How can a binder grip a surface where oily and charged side chains sit together? This site on the acyl-coenzyme A thioesterase THEM4 from Desulfatibacillum is largely helical, and it mixes phenylalanines and leucines with glutamates, lysine and arginine. Covering the oily groups is favorable, but any charge stripped of water along the way needs a new partner.

The binder is a nanobody, numbered sequentially along its chain rather than by an antibody scheme. All structures and binding outcomes here are predictions, with no experiment behind them.

Target sequence: MEETQRIPLPNLEGYNCFACGSANPIGLHMHFFLEGDKVVSDLVLDQNLAGWENLVHGGIISTLMDEIVGWTVITLKRKFFVTRSLNIRYLRPIPVGSKVRVQGKFRSESENGRATIDALLLGPDGRKSATGKAEVAFLSEKRIKEIPQSHQKDMNWLFEQLEIAFNKSALSE

Starting nanobody, which serves as the first lead: QVQLVETGGGLVQPGGSLRLSCTASGFEGSFAMMTWYRQAPGKQRELVAVIRNFRGSTNYTDSVRGRFTISRDNTKNMVYLQMNSLKPEDTAVYYCNVLPRSSWGQGTQVTVSS

Folding the sequences together gives this model.
């Protein structure tokens, strides 16, 4: 009765995204889970991600933050969106080779089709290494139609897989 | 740490109504679903109703569809289960939860006696 449920989130097969794509040979290959009120990803940031002095490049940290924001929106709202802003505070350096956790929480949605998401990067010692605050805007039906049809199909497939996964999780036990 | 508190149970006659409430606290973000389950004596806990964060859509187990309504307070993390046309087979301890599932609360007893 004390086990925290953890729901794996599906990824698009063959996607070339630098952050989550399985097909990108130089990508981060992030995997995502829903835990409590947050979307999380755990990964090791190897030496190929270095910036200064064997520390992970700040741009990689920014990539982690941007990706967790997007997956948080996808997971909870299943809507097309653009990120309007992402404000990042870099608090503690992360040595290459570190195991880190990045997590996103969906904070609010306005009637004007805007939403706010908080992101947090935990370093190898479990302390906050970076924080992020994002605002996203959901796309109108007109703007969605301007997205390539293959991308629309891929995203709609992902939304369907999320529904299947959540229904299975609600029925388990 | 999410804490779930169920209230509103009681003893009712067949055909009667009850409204259950669930307060969820101890979190800052949002959950994918809020749910109601029930467990009758000698049976496994079963899912009764869900309300999704996504568009607020709902679903129900067949035995309660049309009689029970799940709803939520958009300003608070409260979820309700309106139970109408109650039958003796609805007798159970009712539990709310979230998805991903948290630790269970104590539940609230609903007894429908003929």
């Amino acid at each position: 009765m004390e086990e925290t449920q953890r729901i794996p989130l599906p990824n698009l097969e063959g996607y070339n995204c630098f952050a989550c794509g399985s097909a990108n040979p130089i990508g981060l290959h992030m995997h995502f889970f829903l835990e409590g009120d947050k979307v999380v990803s755990d990964l090791v940031l190897d030496q190929n991600l270095a910036g200064w002095e064997n520390l992970v490049h700040g741009g990689i940290i920014s990539t982690l933050m941007d990706e967790i924001v997007g997956w948080t929106v996808i997971t909870l709202k299943r809507k097309f969106f653009v990120t309007r802003s992402l404000n990042i505070r870099y608090l503690r350096p992360i040595p290459v080779g570190s195991k880190v956790r990045v997590q996103g929480k969906f904070r609010s949605e306005s009637e004007n089709g805007r939403a706010t998401i908080d992101a947090l990067l935990l370093g190898p010692d479990g302390r906050k290494s970076a924080t992020g605050k994002a605002e996203v805007a959901f796309l109108s039906e007109k703007r969605i139609k301007e997205i390539p049809q293959s991308h629309q199909k891929d995203m709609n497939w992902l939304f369907e897989q999320l529904e299947i996964a959540f229904n299975k999780s609600a029925l388990s036990e | 740490q999410v804490q779930l508190v169920e209230t509103g149970g009681g003893l009712v006659q067949p055909g009667g109504s009850l409204r259950l409430s669930c307060t969820a606290s101890g979190f800052e973000g949002s959950f994918a679903m809020m749910t109601w389950y029930r467990q009758a004596p000698g049976k496994q806990r079963e899912l009764v109703a869900v309300i999704r964060n996504f568009r607020g859509s709902t679903n129900y187990t067949d035995s309660v569809r049309g009689r029970f309504t799940i709803s939520r307070d958009n300003t608070k993390n409260m979820v309700y289960l309106q139970m109408n046309s109650l039958k003796p087979e609805d007798t159970a301890v009712y539990y709310c939860n979230v998805l991903p599932r948290s630790s269970w609360g104590q539940g609230t007893q609903v007894t429908v006696s003929s």

In the starting model, the binder's CDR1 loop lies against target Asp37 and Phe166. CDR2 meets target Lys77, Arg78 and Glu163, while CDR3 reaches target residues near both ends of the chain.

## Candidate 1

Problem: Binder Arg101 sits in CDR3. What happens when R101S shortens it to serine?

Solution: Predicted affinity is far lower, and the change is dropped. Arginine rests against target Gln5 and hydrogen-bonds to Gln5, Ser169 and Ser172. The serine variant has no reliable modelled placement, perhaps because it cannot span these partners.

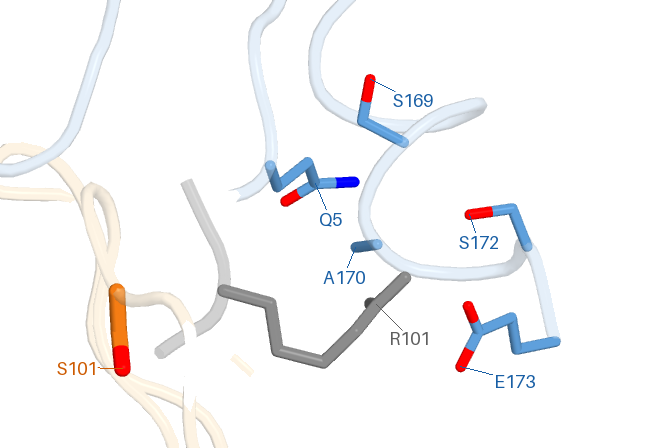
R101S is overlaid on the earlier pose near target Gln5, Ser169 and Ser172, with the old side chain gray, the new one orange and target residues blue. These views use one predicted model apiece and draw its polar contacts as dashes; the text goes by what most predictions agree on, which may be fewer bonds.

## Candidate 2

Problem: G29S gives a CDR1 glycine a small polar side chain. How does the complex respond?

Solution: The change is predicted to destabilize it greatly, so glycine stays. Binder Gly29 hydrogen-bonds through its backbone to target Asp37. Serine could in principle do the same, but the variant's pose is uncertain and the cause remains open.

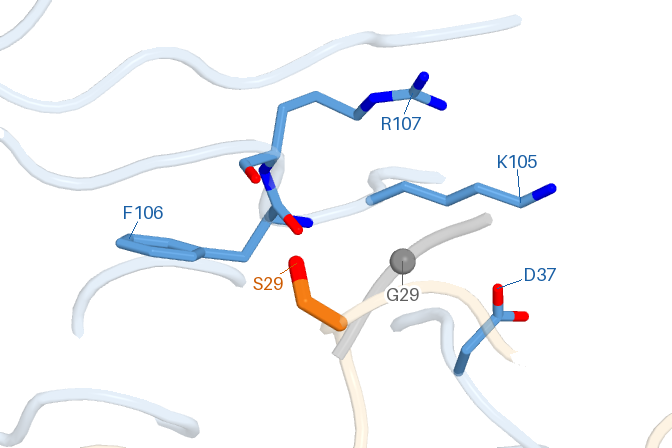
G29S is overlaid on the earlier pose near target Asp37, Lys105, Phe106 and Arg107.

## Candidate 3

Problem: What does an aromatic ring do at the same position, with G29Y?

Solution: Predicted affinity is again much lower, and the starting design remains the current lead. No dependable binding geometry emerges. Since both a small and a large replacement fare badly, this loop arrangement may need glycine's flexibility to meet target Asp37.

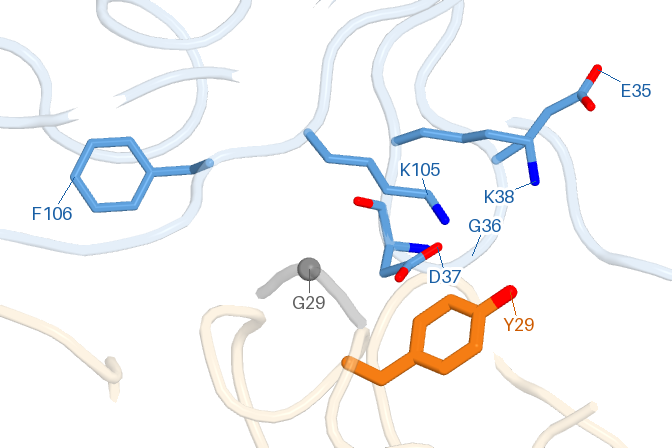
G29Y is overlaid on the earlier pose near target Gly36, Asp37 and Phe106.

## Candidate 4

Problem: R52S/F54Y removes a charge from CDR2 and adds a hydroxyl to its aromatic ring. What follows?

Solution: The pair is predicted to stabilize the complex, and this candidate becomes the current lead. Binder Arg52 had a salt bridge to target Glu163 and a hydrogen bond to Asn167. Serine instead hydrogen-bonds to target Arg78 and Glu163. Where binder Phe54 lay against target Lys77 and Arg78, tyrosine covers Arg78, Phe159, Glu160 and Glu163 and hydrogen-bonds to Glu160.

Binder Asn53 also gains hydrogen bonds, while CDR1 loses those to target Asp37 and Phe106. The smaller serine may make room for the ring to settle against the helix, but neither change can be credited alone.

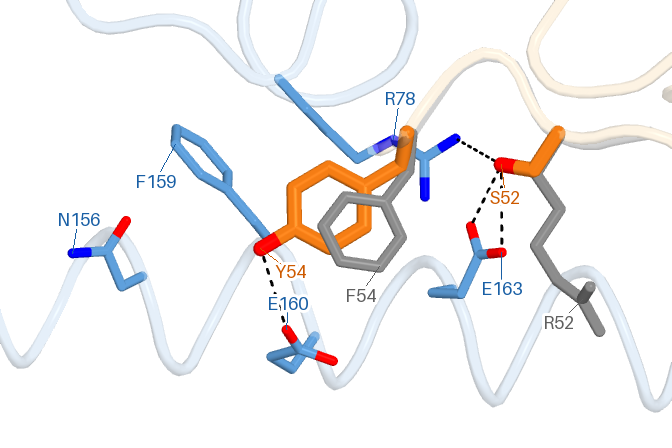
R52S/F54Y is shown near target Arg78, Phe159, Glu160 and Glu163, with the old binder overlaid on the new pose.

## Candidate 5

Problem: R101V puts a branched, nonpolar residue in CDR3. Which way does predicted affinity move?

Solution: It is far lower, so arginine is retained. In the current lead, binder Arg101 contacts target Gln5 and Ser169 and forms a salt bridge with Glu173. The valine variant cannot be placed with confidence. Like serine, valine lacks the reach and charge that this position seems to need.

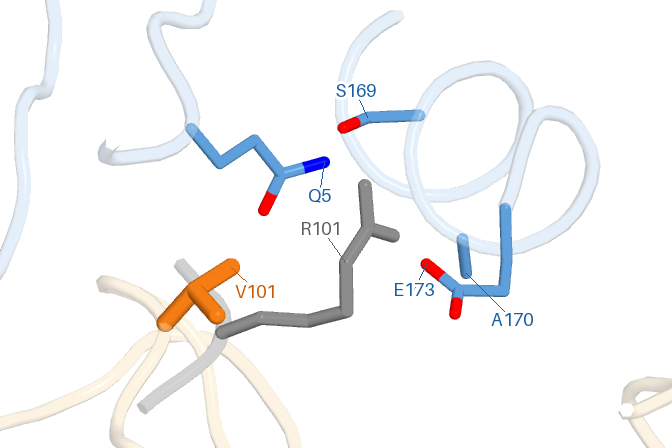
R101V is overlaid on the earlier pose near target Gln5, Ser169 and Glu173.

## Candidate 6

Problem: N53L/S57N removes one amide from CDR2 and introduces another. What is the effect?

Solution: The pair is predicted to destabilize the complex severely and is set aside. Binder Asn53 hydrogen-bonds to target Arg78 and the Leu76 backbone, and binder Ser57 to target Glu163. Leucine's side chain cannot form such bonds, and asparagine may fit poorly in serine's place. With no trustworthy pose, either could be responsible.

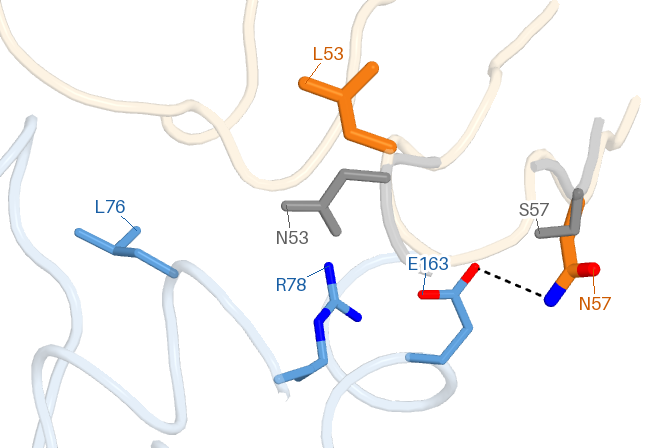
N53L/S57N is shown with target Leu76, Arg78 and Glu163.

## Candidate 7

Problem: S30Y/L99S enlarges a CDR1 residue and shrinks one in CDR3. How does it fare?

Solution: Predicted affinity is much lower, and neither change is kept. Binder Ser30 only grazes the target, whereas binder Leu99 nestles against target Ile7, Phe166, Ser169 and Ala170. The variant has no settled pose. Lost hydrophobic contact is a plausible cause, though crowding by tyrosine could contribute.

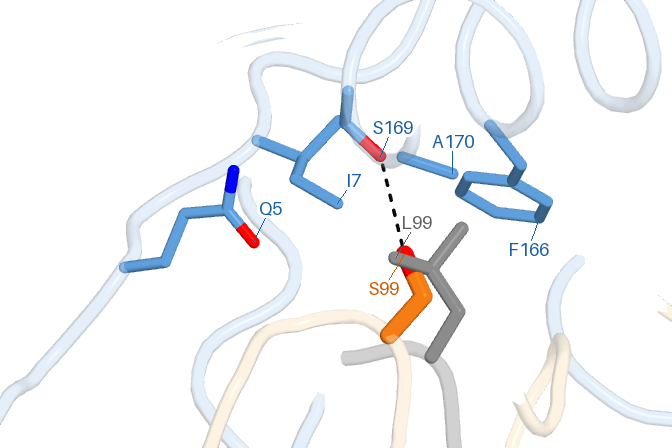
L99S is shown with target Ile7, Phe166, Ser169 and Ala170.

## Candidate 8

Problem: R55K exchanges one positive CDR2 residue for another. Does it matter?

Solution: Predicted affinity is higher, and Lys55 joins the current lead. Both side chains form a salt bridge with target Glu160, and binder Asn53 loses its hydrogen bond to target Arg78. These contacts do not explain the gain.

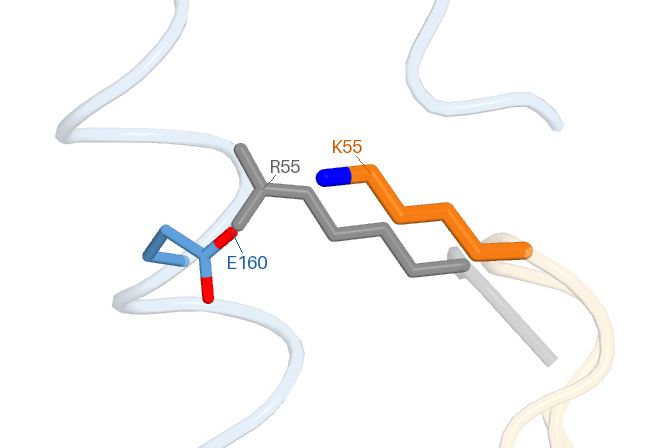
R55K is shown with target Glu160.

## Candidate 9

Problem: M33Q replaces a CDR1 methionine with an amide of similar length. What results?

Solution: The change is predicted to stabilize the complex and is carried forward. Methionine leaned on target Phe166 and Asn167. Glutamine keeps the ring contact and hydrogen-bonds to Asn167, which probably suits this boundary between oily and polar surface.

Elsewhere, CDR1 gains contacts with target Lys77, Phe106 and Ser108 but loses a salt bridge to Arg107. Binder Leu99 draws away from target Ile7 and Ala170.

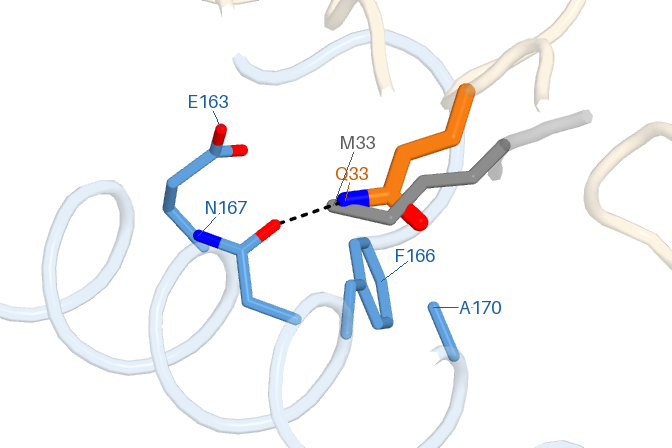
M33Q is shown with target Phe166 and Asn167.

## Candidate 10

Problem: What happens when Y54V trades the CDR2 ring for a compact hydrophobic group?

Solution: Predicted affinity is far lower, so tyrosine stays. The ring spans target Arg78, Phe159, Glu160 and Glu163, while valine reaches only Lys77 and Arg78. The binder shifts, and CDR1 gives up its newly gained contacts while returning to target Asp37 and Arg107. Valine appears too small to bridge the site.

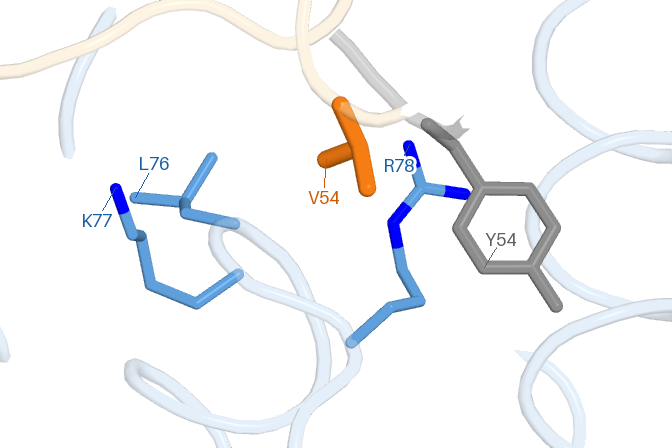
Y54V is shown near target Leu76, Lys77 and Arg78, with the old binder overlaid on the new pose.

## Candidate 11

Problem: Y54E/S57T brings a negative charge and an extra methyl group into CDR2. How does the complex respond?

Solution: The pair is predicted to destabilize it greatly and is discarded. In a shifted pose, binder Glu54 forms salt bridges with target Lys77 and Lys79 but abandons tyrosine's partners. Binder Thr57 lacks serine's hydrogen bond to target Glu163. The new charge pairs apparently cannot repay these combined losses.

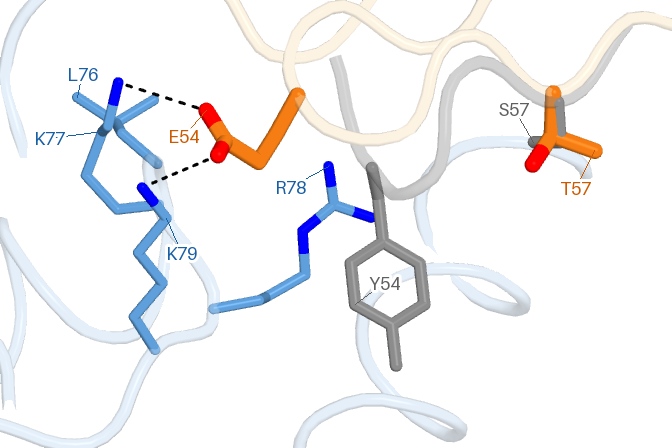
Y54E/S57T is shown near target Lys77, Arg78 and Lys79, with the old binder overlaid on the new pose.

## Candidate 12

Problem: Y54T offers a hydroxyl on a smaller side chain. What does that do?

Solution: Predicted affinity is much lower, leaving the current lead unchanged. The variant finds no convincing pose. A hydroxyl alone seems a poor substitute for a ring that stretches from target Arg78 to Phe159, Glu160 and Glu163.

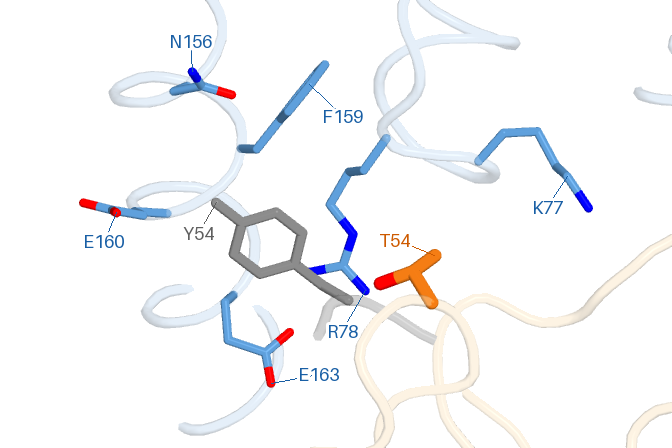
Y54T is overlaid on the earlier pose near target Arg78, Phe159, Glu160 and Glu163.

## Candidate 13

Problem: G29Y/Y54T adds a tyrosine to CDR1 while removing one from CDR2. What is the net effect?

Solution: This candidate is predicted to destabilize the complex strongly and is not kept. Binder Gly29 now only brushes target Glu109, and the variant's placement is unresolved. Y54T is already damaging alone, so losing that ring may be explanation enough.

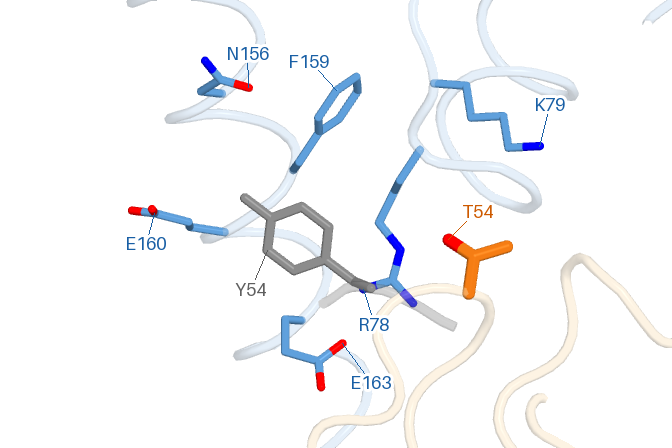
Y54T from this pair is overlaid on the earlier pose near target Arg78, Phe159 and Glu163.

## Candidate 14

Problem: P100V swaps one small nonpolar CDR3 residue for another. How does it compare?

Solution: Predicted affinity is far lower, and proline remains. Binder Pro100 sits against target Asp37 and Leu76, while the valine variant has no reliable pose. Proline restricts the backbone, so it may hold its binder neighbors Leu99 and Arg101 in position.

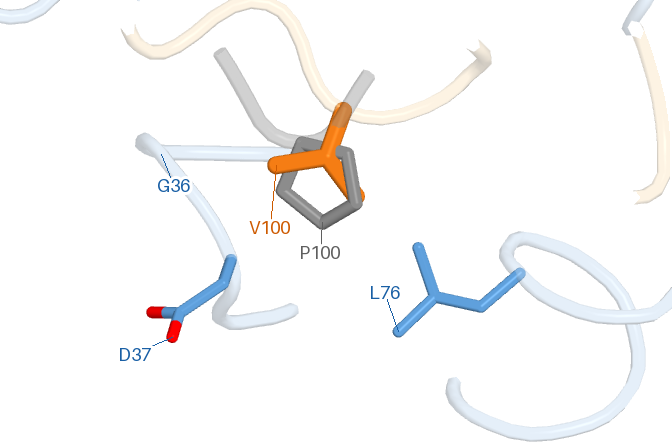
P100V is shown with target Gly36, Asp37 and Leu76.

## Candidate 15

Problem: L99A trims a CDR3 side chain to a methyl group. What follows?

Solution: The change is predicted to destabilize the complex greatly and is dropped. Leucine presses against target Leu34 and Phe166, which alanine hardly reaches. Other CDR1 and CDR3 contacts rearrange without making up the loss. Together with the earlier pair containing L99S, this suggests a need for hydrophobic bulk.

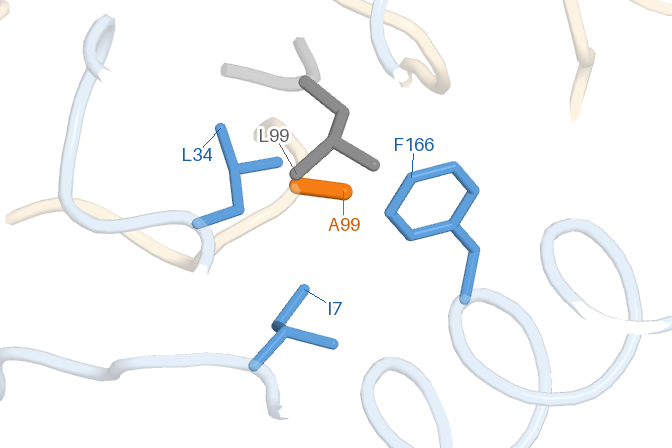
L99A is shown with target Ile7, Leu34 and Phe166.

## Candidate 16

Problem: G29N/S57R places an amide in CDR1 and another positive charge in CDR2. What is the result?

Solution: Predicted affinity is higher, and both changes enter the current lead. Binder position 57 exchanges a hydrogen bond to target Glu163 for a salt bridge to Glu160, while binder Asn29 merely skims target Phe106. Binder Ser30 and Leu99 gain contact with target Phe106 and Ile7 respectively, as binder Phe27 and Glu28 lose packing.

The salt bridge is a plausible contributor, but neither change is tested alone. Glycine may be easier to replace now that it no longer bonds to target Asp37.

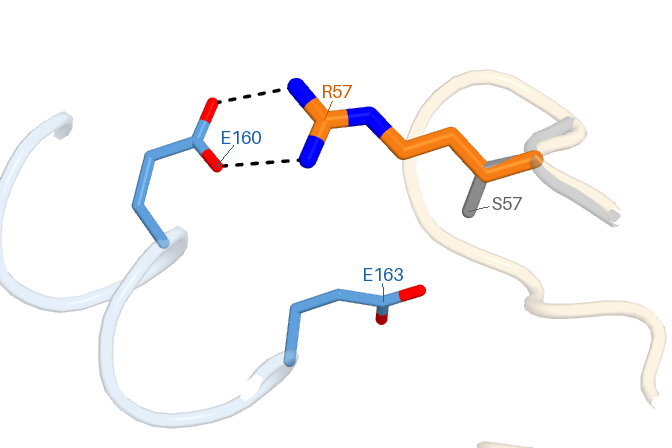
S57R is shown with target Glu160 and Glu163.

## Candidate 17

Problem: S52R restores an original CDR2 arginine. How does it behave among its new neighbors?

Solution: It is predicted to destabilize the complex severely, so serine stays. Binder Ser52 hydrogen-bonds to target Arg78 and Glu163, and the arginine variant yields no clear pose. Although arginine fit the starting design, it may now crowd binder Tyr54 or repel target Arg78.

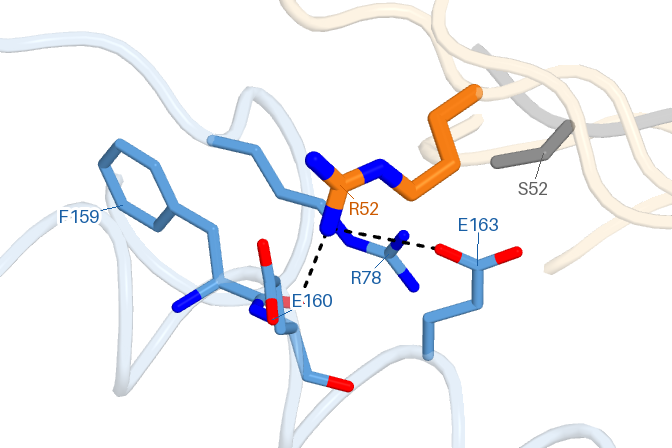
S52R is shown with target Arg78, Phe159, Glu160 and Glu163.

## The resulting design

Candidate 16 is the best overall. It carries G29N/M33Q/R52S/F54Y/R55K/S57R, its interface is modelled with confidence, and its predicted affinity is far higher than that of the starting design.

Final sequence: QVQLVETGGGLVQPGGSLRLSCTASGFENSFAQMTWYRQAPGKQRELVAVISNYKGRTNYTDSVRGRFTISRDNTKNMVYLQMNSLKPEDTAVYYCNVLPRSSWGQGTQVTVSS

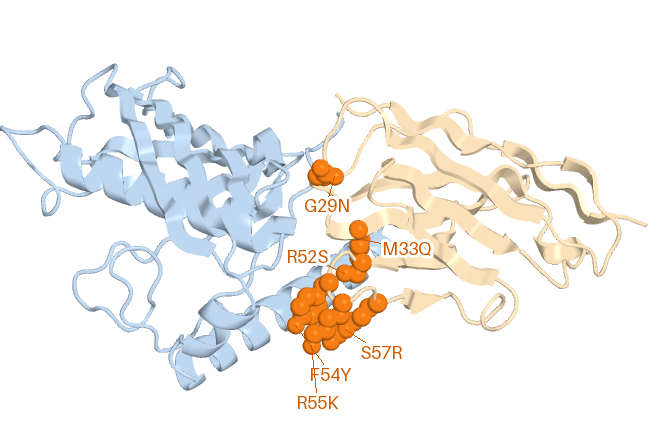
The final complex is shown with the target pale blue, the binder pale orange and the side chains that differ from the start as orange spheres.

## What this target wants

In CDR2, the predictions favor tyrosine at binder position 54, spanning target Arg78 and the helix bearing Phe159, Glu160 and Glu163. It is accompanied by a small hydrogen-bonding residue at 52, asparagine at 53, and lysine at 55 and arginine at 57 facing target Glu160.

Around target Phe166, they favor leucine's bulk at binder position 99 and glutamine at 33, which also bonds to target Asn167. Binder Pro100 and Arg101 are worth preserving, the latter pairing with target Glu173. The binder's framework residues Tyr37 and Leu47 contact target Ala170 and its neighbors, though no candidate tests them.

The predictions disfavor small or acidic replacements for binder Tyr54, shorter side chains at 99 or 101, valine at 100, and arginine at 52 in the remodelled loop. Binder position 29 calls for caution: serine and tyrosine fare poorly in the starting design, and asparagine is supported only alongside Arg57.